The binder covers a patch of autophagy-related protein 27 (ATG27) from Vanderwaltozyma polyspora that is made mostly of loops. It takes in the N-terminal stretch of the sequence shown and nearby loops, with a little helix and strand.

Target sequence: LKCANNRVLRKYHIDKHSAKKSVARDTPPSKTTEKWYVNPCEEHPADDIYDGCDKSDDICGIVMVDLPVFNKDPFVIKRIEATDMASFTATEESNALVLRYTGISWGQNMVAANIRYFCDKNSNEDEITSSIWANNDISIIIKGPSGCKK

Starting antibody Fv: VH: QVQLVQSGAEVKKPGSSVKVSCKASGYTFTDYWMNWVRQAPGQGLEWIGIIYPGDSDTRYNAKFQGRVTITVDKSTTTAYMELSSLRSEDTAVYFCARHESSGWYEAFDIWGQGTTVTVSS VL: DIQMTQSPSSLSASVGDRVTITCKASQSIRNYVAWYQQKPGKAPKFLIYYASSLQSGVPDRFSGSGSGTDFTLTISSLQPEDFATYFCQQYYSYPYTFGQGTKLEIK

Folding the sequences together gives this model.
Amino acid sequence: LKCANNRVLRKYHIDKHSAKKSVARDTPPSKTTEKWYVNPCEEHPADDIYDGCDKSDDICGIVMVDLPVFNKDPFVIKRIEATDMASFTATEESNALVLRYTGISWGQNMVAANIRYFCDKNSNEDEITSSIWANNDISIIIKGPSGCKK
Amino acid sequence: QVQLVQSGAEVKKPGSSVKVSCKASGYTFTDYWMNWVRQAPGQGLEWIGIIYPGDSDTRYNAKFQGRVTITVDKSTTTAYMELSSLRSEDTAVYFCARHESSGWYEAFDIWGQGTTVTVSS
Amino acid sequence: DIQMTQSPSSLSASVGDRVTITCKASQSIRNYVAWYQQKPGKAPKFLIYYASSLQSGVPDRFSGSGSGTDFTLTISSLQPEDFATYFCQQYYSYPYTFGQGTKLEIK
């Protein structure tokens, strides 16, 4: 009930949606794939989430390396998970719903995640439009119905 | 000083209704969820329902659906629970209890003192 | 509805004893468990939330543990004021449900 009873989140359609995205980048001699799953309300898990993610994750990030020149299977080099153990706040900025998670373990490091939801009334689904690392933080932008007030 | 103060004990006949009040003080009434819980003599606790005073969003335990109405009056910072068609098994102590709305942890941190409702012929 | 089953129903112990009370949920509720202490004629007193987080002002002899379906309340060195009934509660989903209670009595 965490989203239904949170005084900020309950004003938004965020409890009905999850989002996932796979982004590939050339990083010669390899190819890097980032897979992101965002489901802060845990009430609408995606049916086919990525290997290494759990349906109960609020945020899951998997970074894989593919070495096709060497004909090797892709392997995971980074895994980021935010669950109910991470510190969490929800705030409103001028035109975005903002979720901030802190205390996320990544190896021996602690990282933070910032999820910004922008309303897109023309979409039935949330779309991750940006995933950017800066200063050990991951910033994710989502456009879709979750950023729209009820 | 945060507190919830409930109305006094009630003795009711079967088939009648009871309305219990819960006056909140010492905090922002519209920022916390208000719950109602009962405890029959010698028994455990049973959740009745919840209301968010900020917008009156209300949920009930299905066991009480159709017999219970939970309301608030923001001007007096008071929550109400009305139970109708009373039966002898509704004899219990009725509690109001709050939990916060700004985090994920919905434990009942402040309880009212309880209101004894006795249903007898 | 998620059933919460406490064990034992009652327990006799002496001052200074270490006491454990368990609570089992009928399905996974992650860490969305609270523990309460209740003395006769009084409202429950909040002790622990999120399975293991101690409420401010609660003595540190109280601790909680567990996740998923199995949860434990521990009192490390029982004091005279700890004789009461203890309840677990899940707040994972509506309706919120409580364990049937564990009555802790002086031996």

All structures and outcomes here come from computation, and none has been measured. HC and LC mark the binder's heavy and light chains, and numbering runs sequentially along each chain rather than by an antibody scheme. Each design is built on and compared with the reference, the best design so far. The first reference is the starting Fv, which cannot be placed reliably on the target.

## Design 1

The predicted effect of HC Y52D and LC R30Y/Y50W on target engagement is neutral: the design fares as poorly as the reference. Neither has a dependable pose, so there are no contacts to interpret, and the substitutions are dropped.

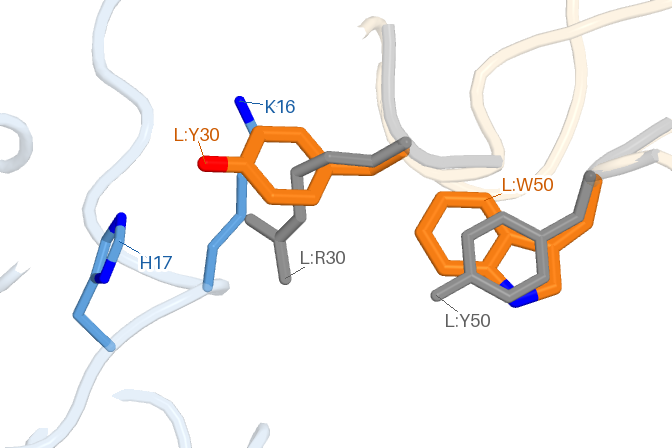
LC R30Y/Y50W near target K16 and H17, with the old binder laid onto the new pose, old side chains in gray, new ones in orange and target residues in blue. Dashes in these pictures mark polar contacts in a single prediction; the text follows the consensus of the predictions, so the two can differ.

## Design 2

After HC H99L and LC N31S/Y50A, the binder shows a large gain in predicted affinity and becomes the reference. A credible pose appears, in which LC S31 rests against target M85, HC L99 in CDR-H3 grazes target N5, and LC A50 makes no lasting contact. Smaller LC side chains may let the target approach, but the three substitutions cannot be credited separately.

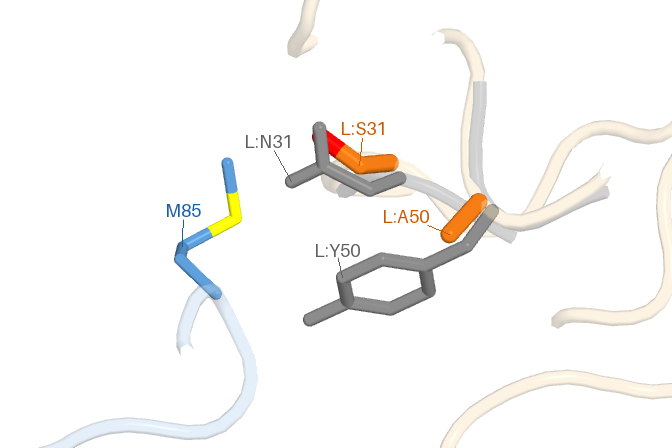
LC N31S/Y50A beside target M85, with the old binder laid onto the new pose.

## Design 3

For HC S101F/S102E, the predicted binding verdict is unfavorable. The two CDR-H3 serines hydrogen-bond with target N5, N6, R7 and A90, largely through backbone atoms. HC F101 instead packs against target K2, N5 and N6, while HC E102 finds no steady partner. Nearby hydrogen bonds from HC Y32 and HC G103 also go. The new contacts apparently do not repay the lost polar network, and the reference stands.

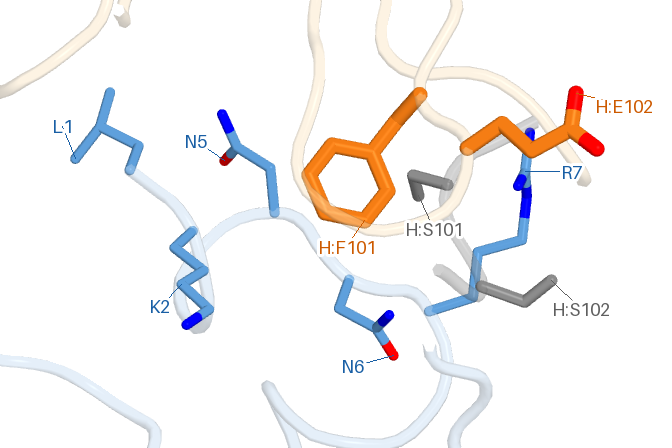
HC S101F/S102E with target L1, K2, N5, N6 and R7.

## Design 4

With HC W104I and LC Y91F, modelled target engagement is reduced. In the reference, HC W104 of CDR-H3 sits in a pocket that includes target K2, D84, F88 and Y101, and hydrogen-bonds to target D58. LC Y91 pairs backbone to backbone with target L1. The variant has no reliable pose and is discarded. Isoleucine may underfill the pocket, though the LC substitution could also contribute.

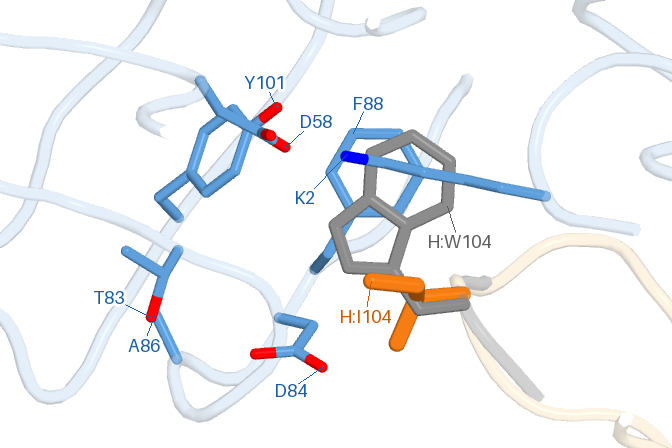
HC W104I among target K2, D58, D84, F88 and Y101.

## Design 5

After HC I50Q and LC S93D/Y94T, predicted affinity is about level with the reference. LC Y94 in CDR-L3 lies against target L1 and hydrogen-bonds to target N5, whereas threonine only brushes the former. HC Q50 and LC D93 make marginal contact. The contacts do not explain why losing the tyrosine costs so little. Nothing is carried forward.

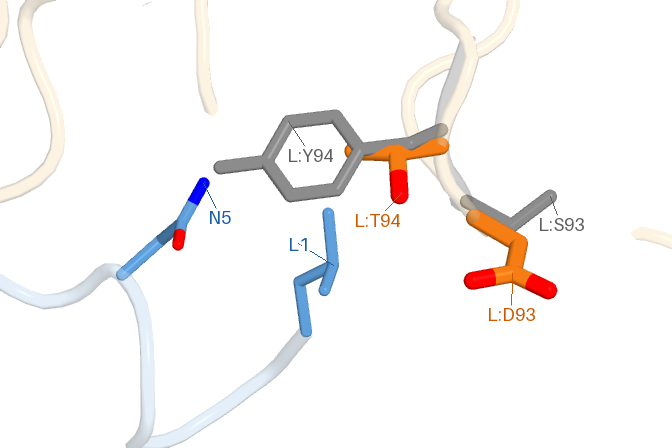
LC S93D/Y94T near target L1 and N5.

## Design 6

For HC S101H/S102E, the predicted binding verdict is favorable, and both substitutions enter the reference. The serine network is lost again, but HC H101 hydrogen-bonds to the backbone of target L1 and K2 while packing against target N5 and N6. HC E102 has no stable contact. Design 3 differs only at HC 101, so histidine outperforms phenylalanine here, plausibly because its smaller ring can both pack and hydrogen-bond.

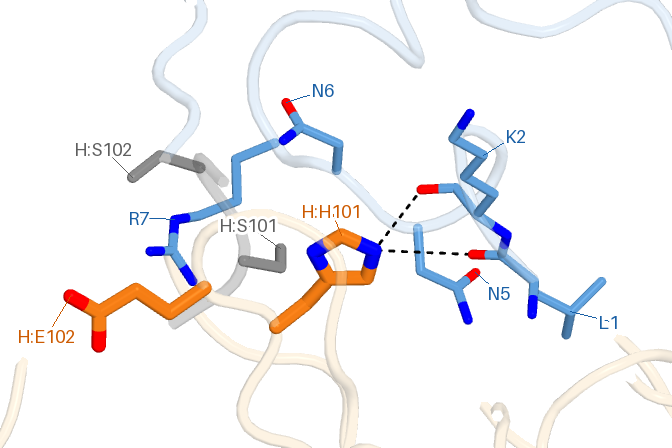
HC S101H/S102E with target L1, K2, N5, N6 and R7.

## Design 7

The effect of HC D31E/H101F/Y105K is to lower computed target engagement, so the reference stays. HC F101 keeps packing but lacks the histidine's bonds to target L1 and K2, and HC W104 shifts away from target C3, L9 and Y101. New backbone bonds from HC E31 and HC F101 to target R7 seem not to compensate. HC K105, like the tyrosine before it, does not engage the target.

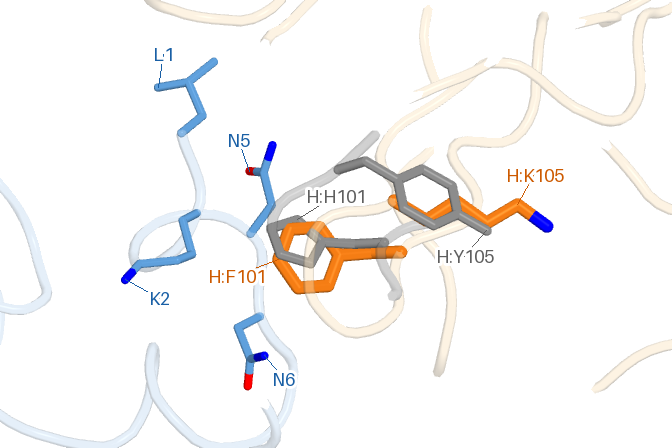
HC H101F/Y105K with target L1, K2, N5 and N6.

## Design 8

After HC E100Y/H101F and LC S31T, the binder is expected to lose affinity, and the design is set aside. HC F101 only skims target N5, giving up the histidine's bonds and packing. The other two positions lack steady contacts before and after. Phenylalanine at HC 101 again accompanies a loss, which makes it the likely cause.

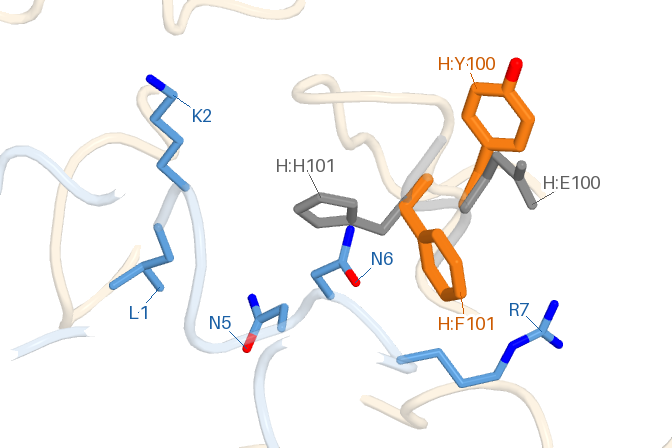
HC E100Y/H101F with target L1, K2, N5, N6 and R7.

## Design 9

For HC Y52W, the predicted binding verdict is neutral. The CDR-H2 tyrosine lies against R10 in a target helix, and the broader indole reaches target R7 too. Meanwhile, HC H101 loses its bond to target L1. Gains and losses may cancel, and the reference keeps tyrosine.

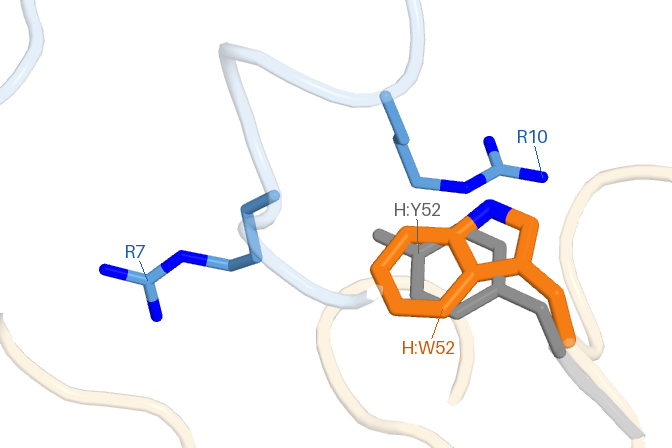
HC Y52W beside target R7 and R10.

## Design 10

With HC H101Y and LC Y92K, predicted engagement falls below the reference. HC Y101 bonds to the backbone of target R7 instead of target L1 and K2. LC K92 keeps the backbone bond to target L1 and adds a salt bridge to target E42. However, HC W104 loses touch with target C3 and L9, so the larger ring at HC 101 may unsettle CDR-H3. Neither substitution is kept.

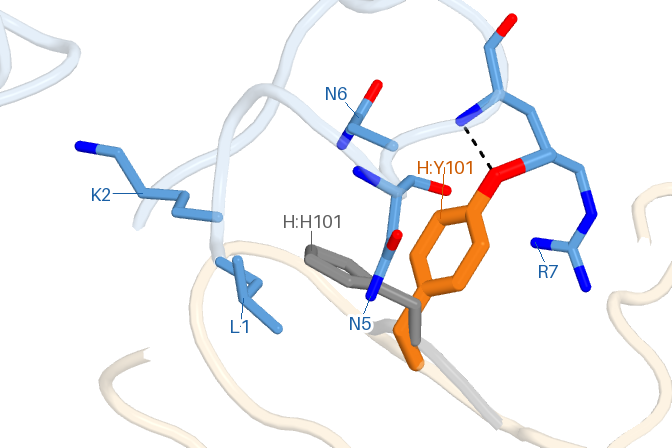
HC H101Y with target L1, K2, N5, N6 and R7.

## Design 11

After HC W104F and LC A50K, the binder gains predicted affinity and becomes the reference. HC F104 gives up target L9 but retains target K2, C3, D84, F88 and Y101, suggesting that a smaller aromatic ring suffices. In CDR-L2, LC K50 reaches where alanine cannot, bonding to the backbone of target D84 and lying along target M85. Either substitution, or both, could account for the gain.

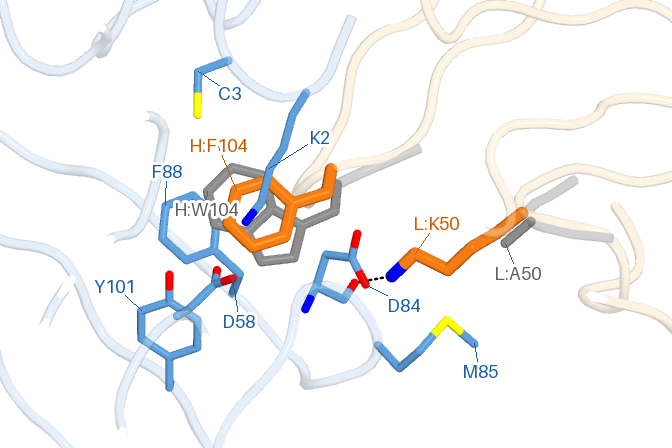
HC W104F and LC A50K among target K2, D84, M85, F88 and Y101.

## Design 12

For HC H101V/F104W, the predicted binding verdict is unfavorable, and the reference holds. HC V101 keeps target N5 and gains a backbone bond to target R7, but loses target L1 and N6. The restored tryptophan adds target D58, T83 and A86 while losing target C3. LC R30 also switches its salt bridge from target D84 to E42. The bulkier ring may win its extra contacts by shifting the surrounding interface.

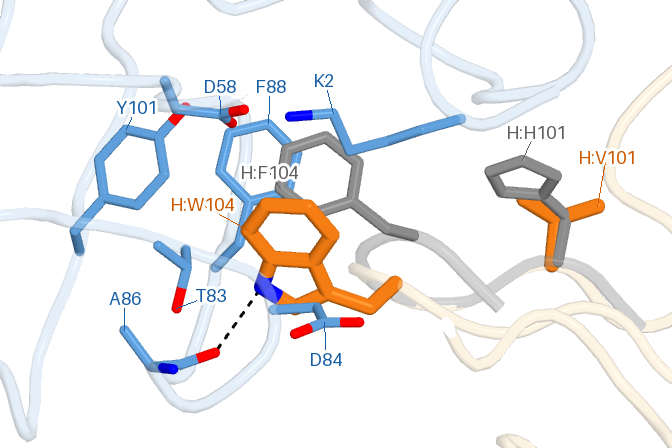
HC H101V/F104W with target K2, D58, T83, D84, A86, F88 and Y101.

## Design 13

The effect of HC I50Q/H101V is improved engagement in the model, and both are carried forward. HC Q50 grazes target N5 much as isoleucine does. HC V101 packs against that residue without the histidine's bond to target L1. Contacts are lost rather than gained, so they do not explain the improvement. Valine is evidently acceptable, which points toward tryptophan as the liability in design 12, although HC I50Q clouds the comparison.

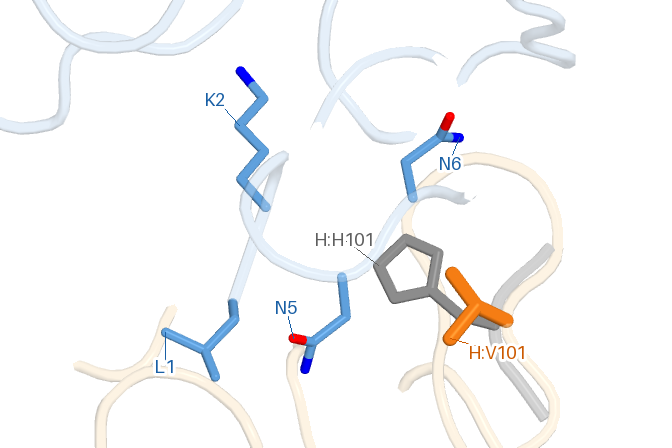
HC H101V with target L1, K2, N5 and N6.

## Design 14

After HC Y52W/Y105T/A107Y, predicted affinity rises slightly, and this becomes the reference. HC W52 again spans target R7 and R10, as suits a broad ring beside arginines. HC 105 and HC 107 have no persistent target contact before or after. Since HC Y52W alone is neutral in design 9, the small gain may reflect the changed background or an indirect effect on CDR-H3.

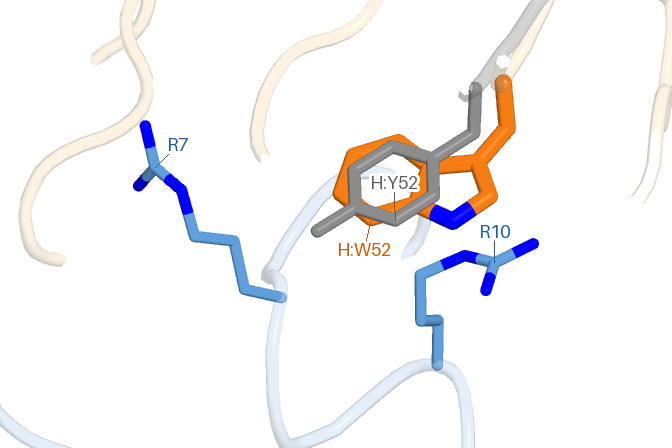
HC Y52W beside target R7 and R10.

## Design 15

For HC D55R and LC S93I, the predicted binding verdict is unfavorable, and both are rejected. HC D55 in CDR-H2 forms a salt bridge with target R10, whereas arginine puts a positive charge beside it. HC W52 also loses target R7. LC 93 only brushes target L1 either way, so charge repulsion is the likelier explanation.

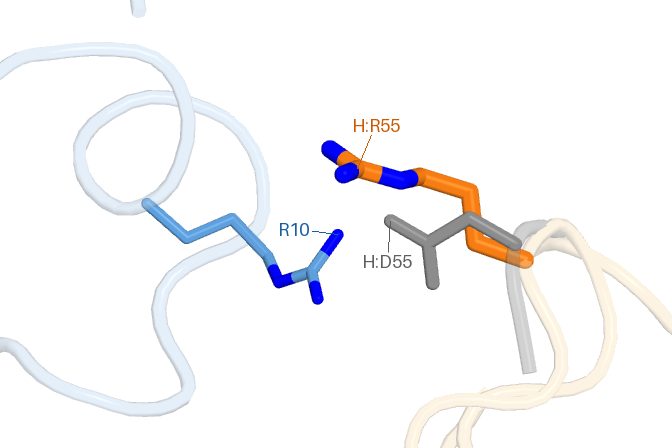
HC D55R beside target R10.

## Final design

Design 14 is the best overall, with a confidently modelled interface and far better predicted binding than the start. It carries HC I50Q/Y52W/H99L/S101V/S102E/W104F/Y105T/A107Y and LC N31S/Y50K.

Final sequence: VH: QVQLVQSGAEVKKPGSSVKVSCKASGYTFTDYWMNWVRQAPGQGLEWIGQIWPGDSDTRYNAKFQGRVTITVDKSTTTAYMELSSLRSEDTAVYFCARLEVEGFTEYFDIWGQGTTVTVSS VL: DIQMTQSPSSLSASVGDRVTITCKASQSIRSYVAWYQQKPGKAPKFLIYKASSLQSGVPDRFSGSGSGTDFTLTISSLQPEDFATYFCQQYYSYPYTFGQGTKLEIK

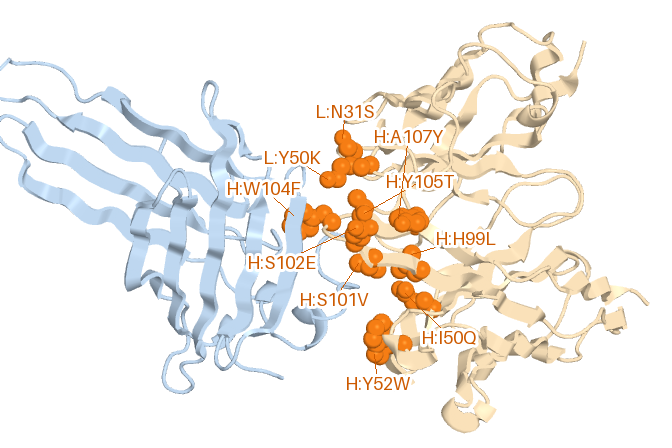
The final complex, with the target in pale blue, the binder in pale orange and side chains that differ from the start as orange spheres.

## What the target wants

The predictions favor an aromatic side chain at HC 104, seated among target K2, D84, F88 and Y101. Phenylalanine features in the best designs, alongside LC K50 against target M85 and LC R30 pairing with target E42 and D84.

Around target R7 and R10, the models favor acids and rings: HC D55 and HC D57 pair with target R10, HC E100 pairs with target R7, and tyrosine or tryptophan serves at HC 52. Target L1 and N5 are held by the CDR-L3 backbone and tyrosines, with HC W33, HC L99 and HC E106 also surrounding the asparagine. At HC 101, histidine or compact valine appears to suit this stretch.

The predictions argue against phenylalanine or tyrosine at HC 101, isoleucine at HC 104 and a positive charge at HC 55, though each is seen only together with other substitutions. Extra contacts alone do not reliably raise predicted affinity.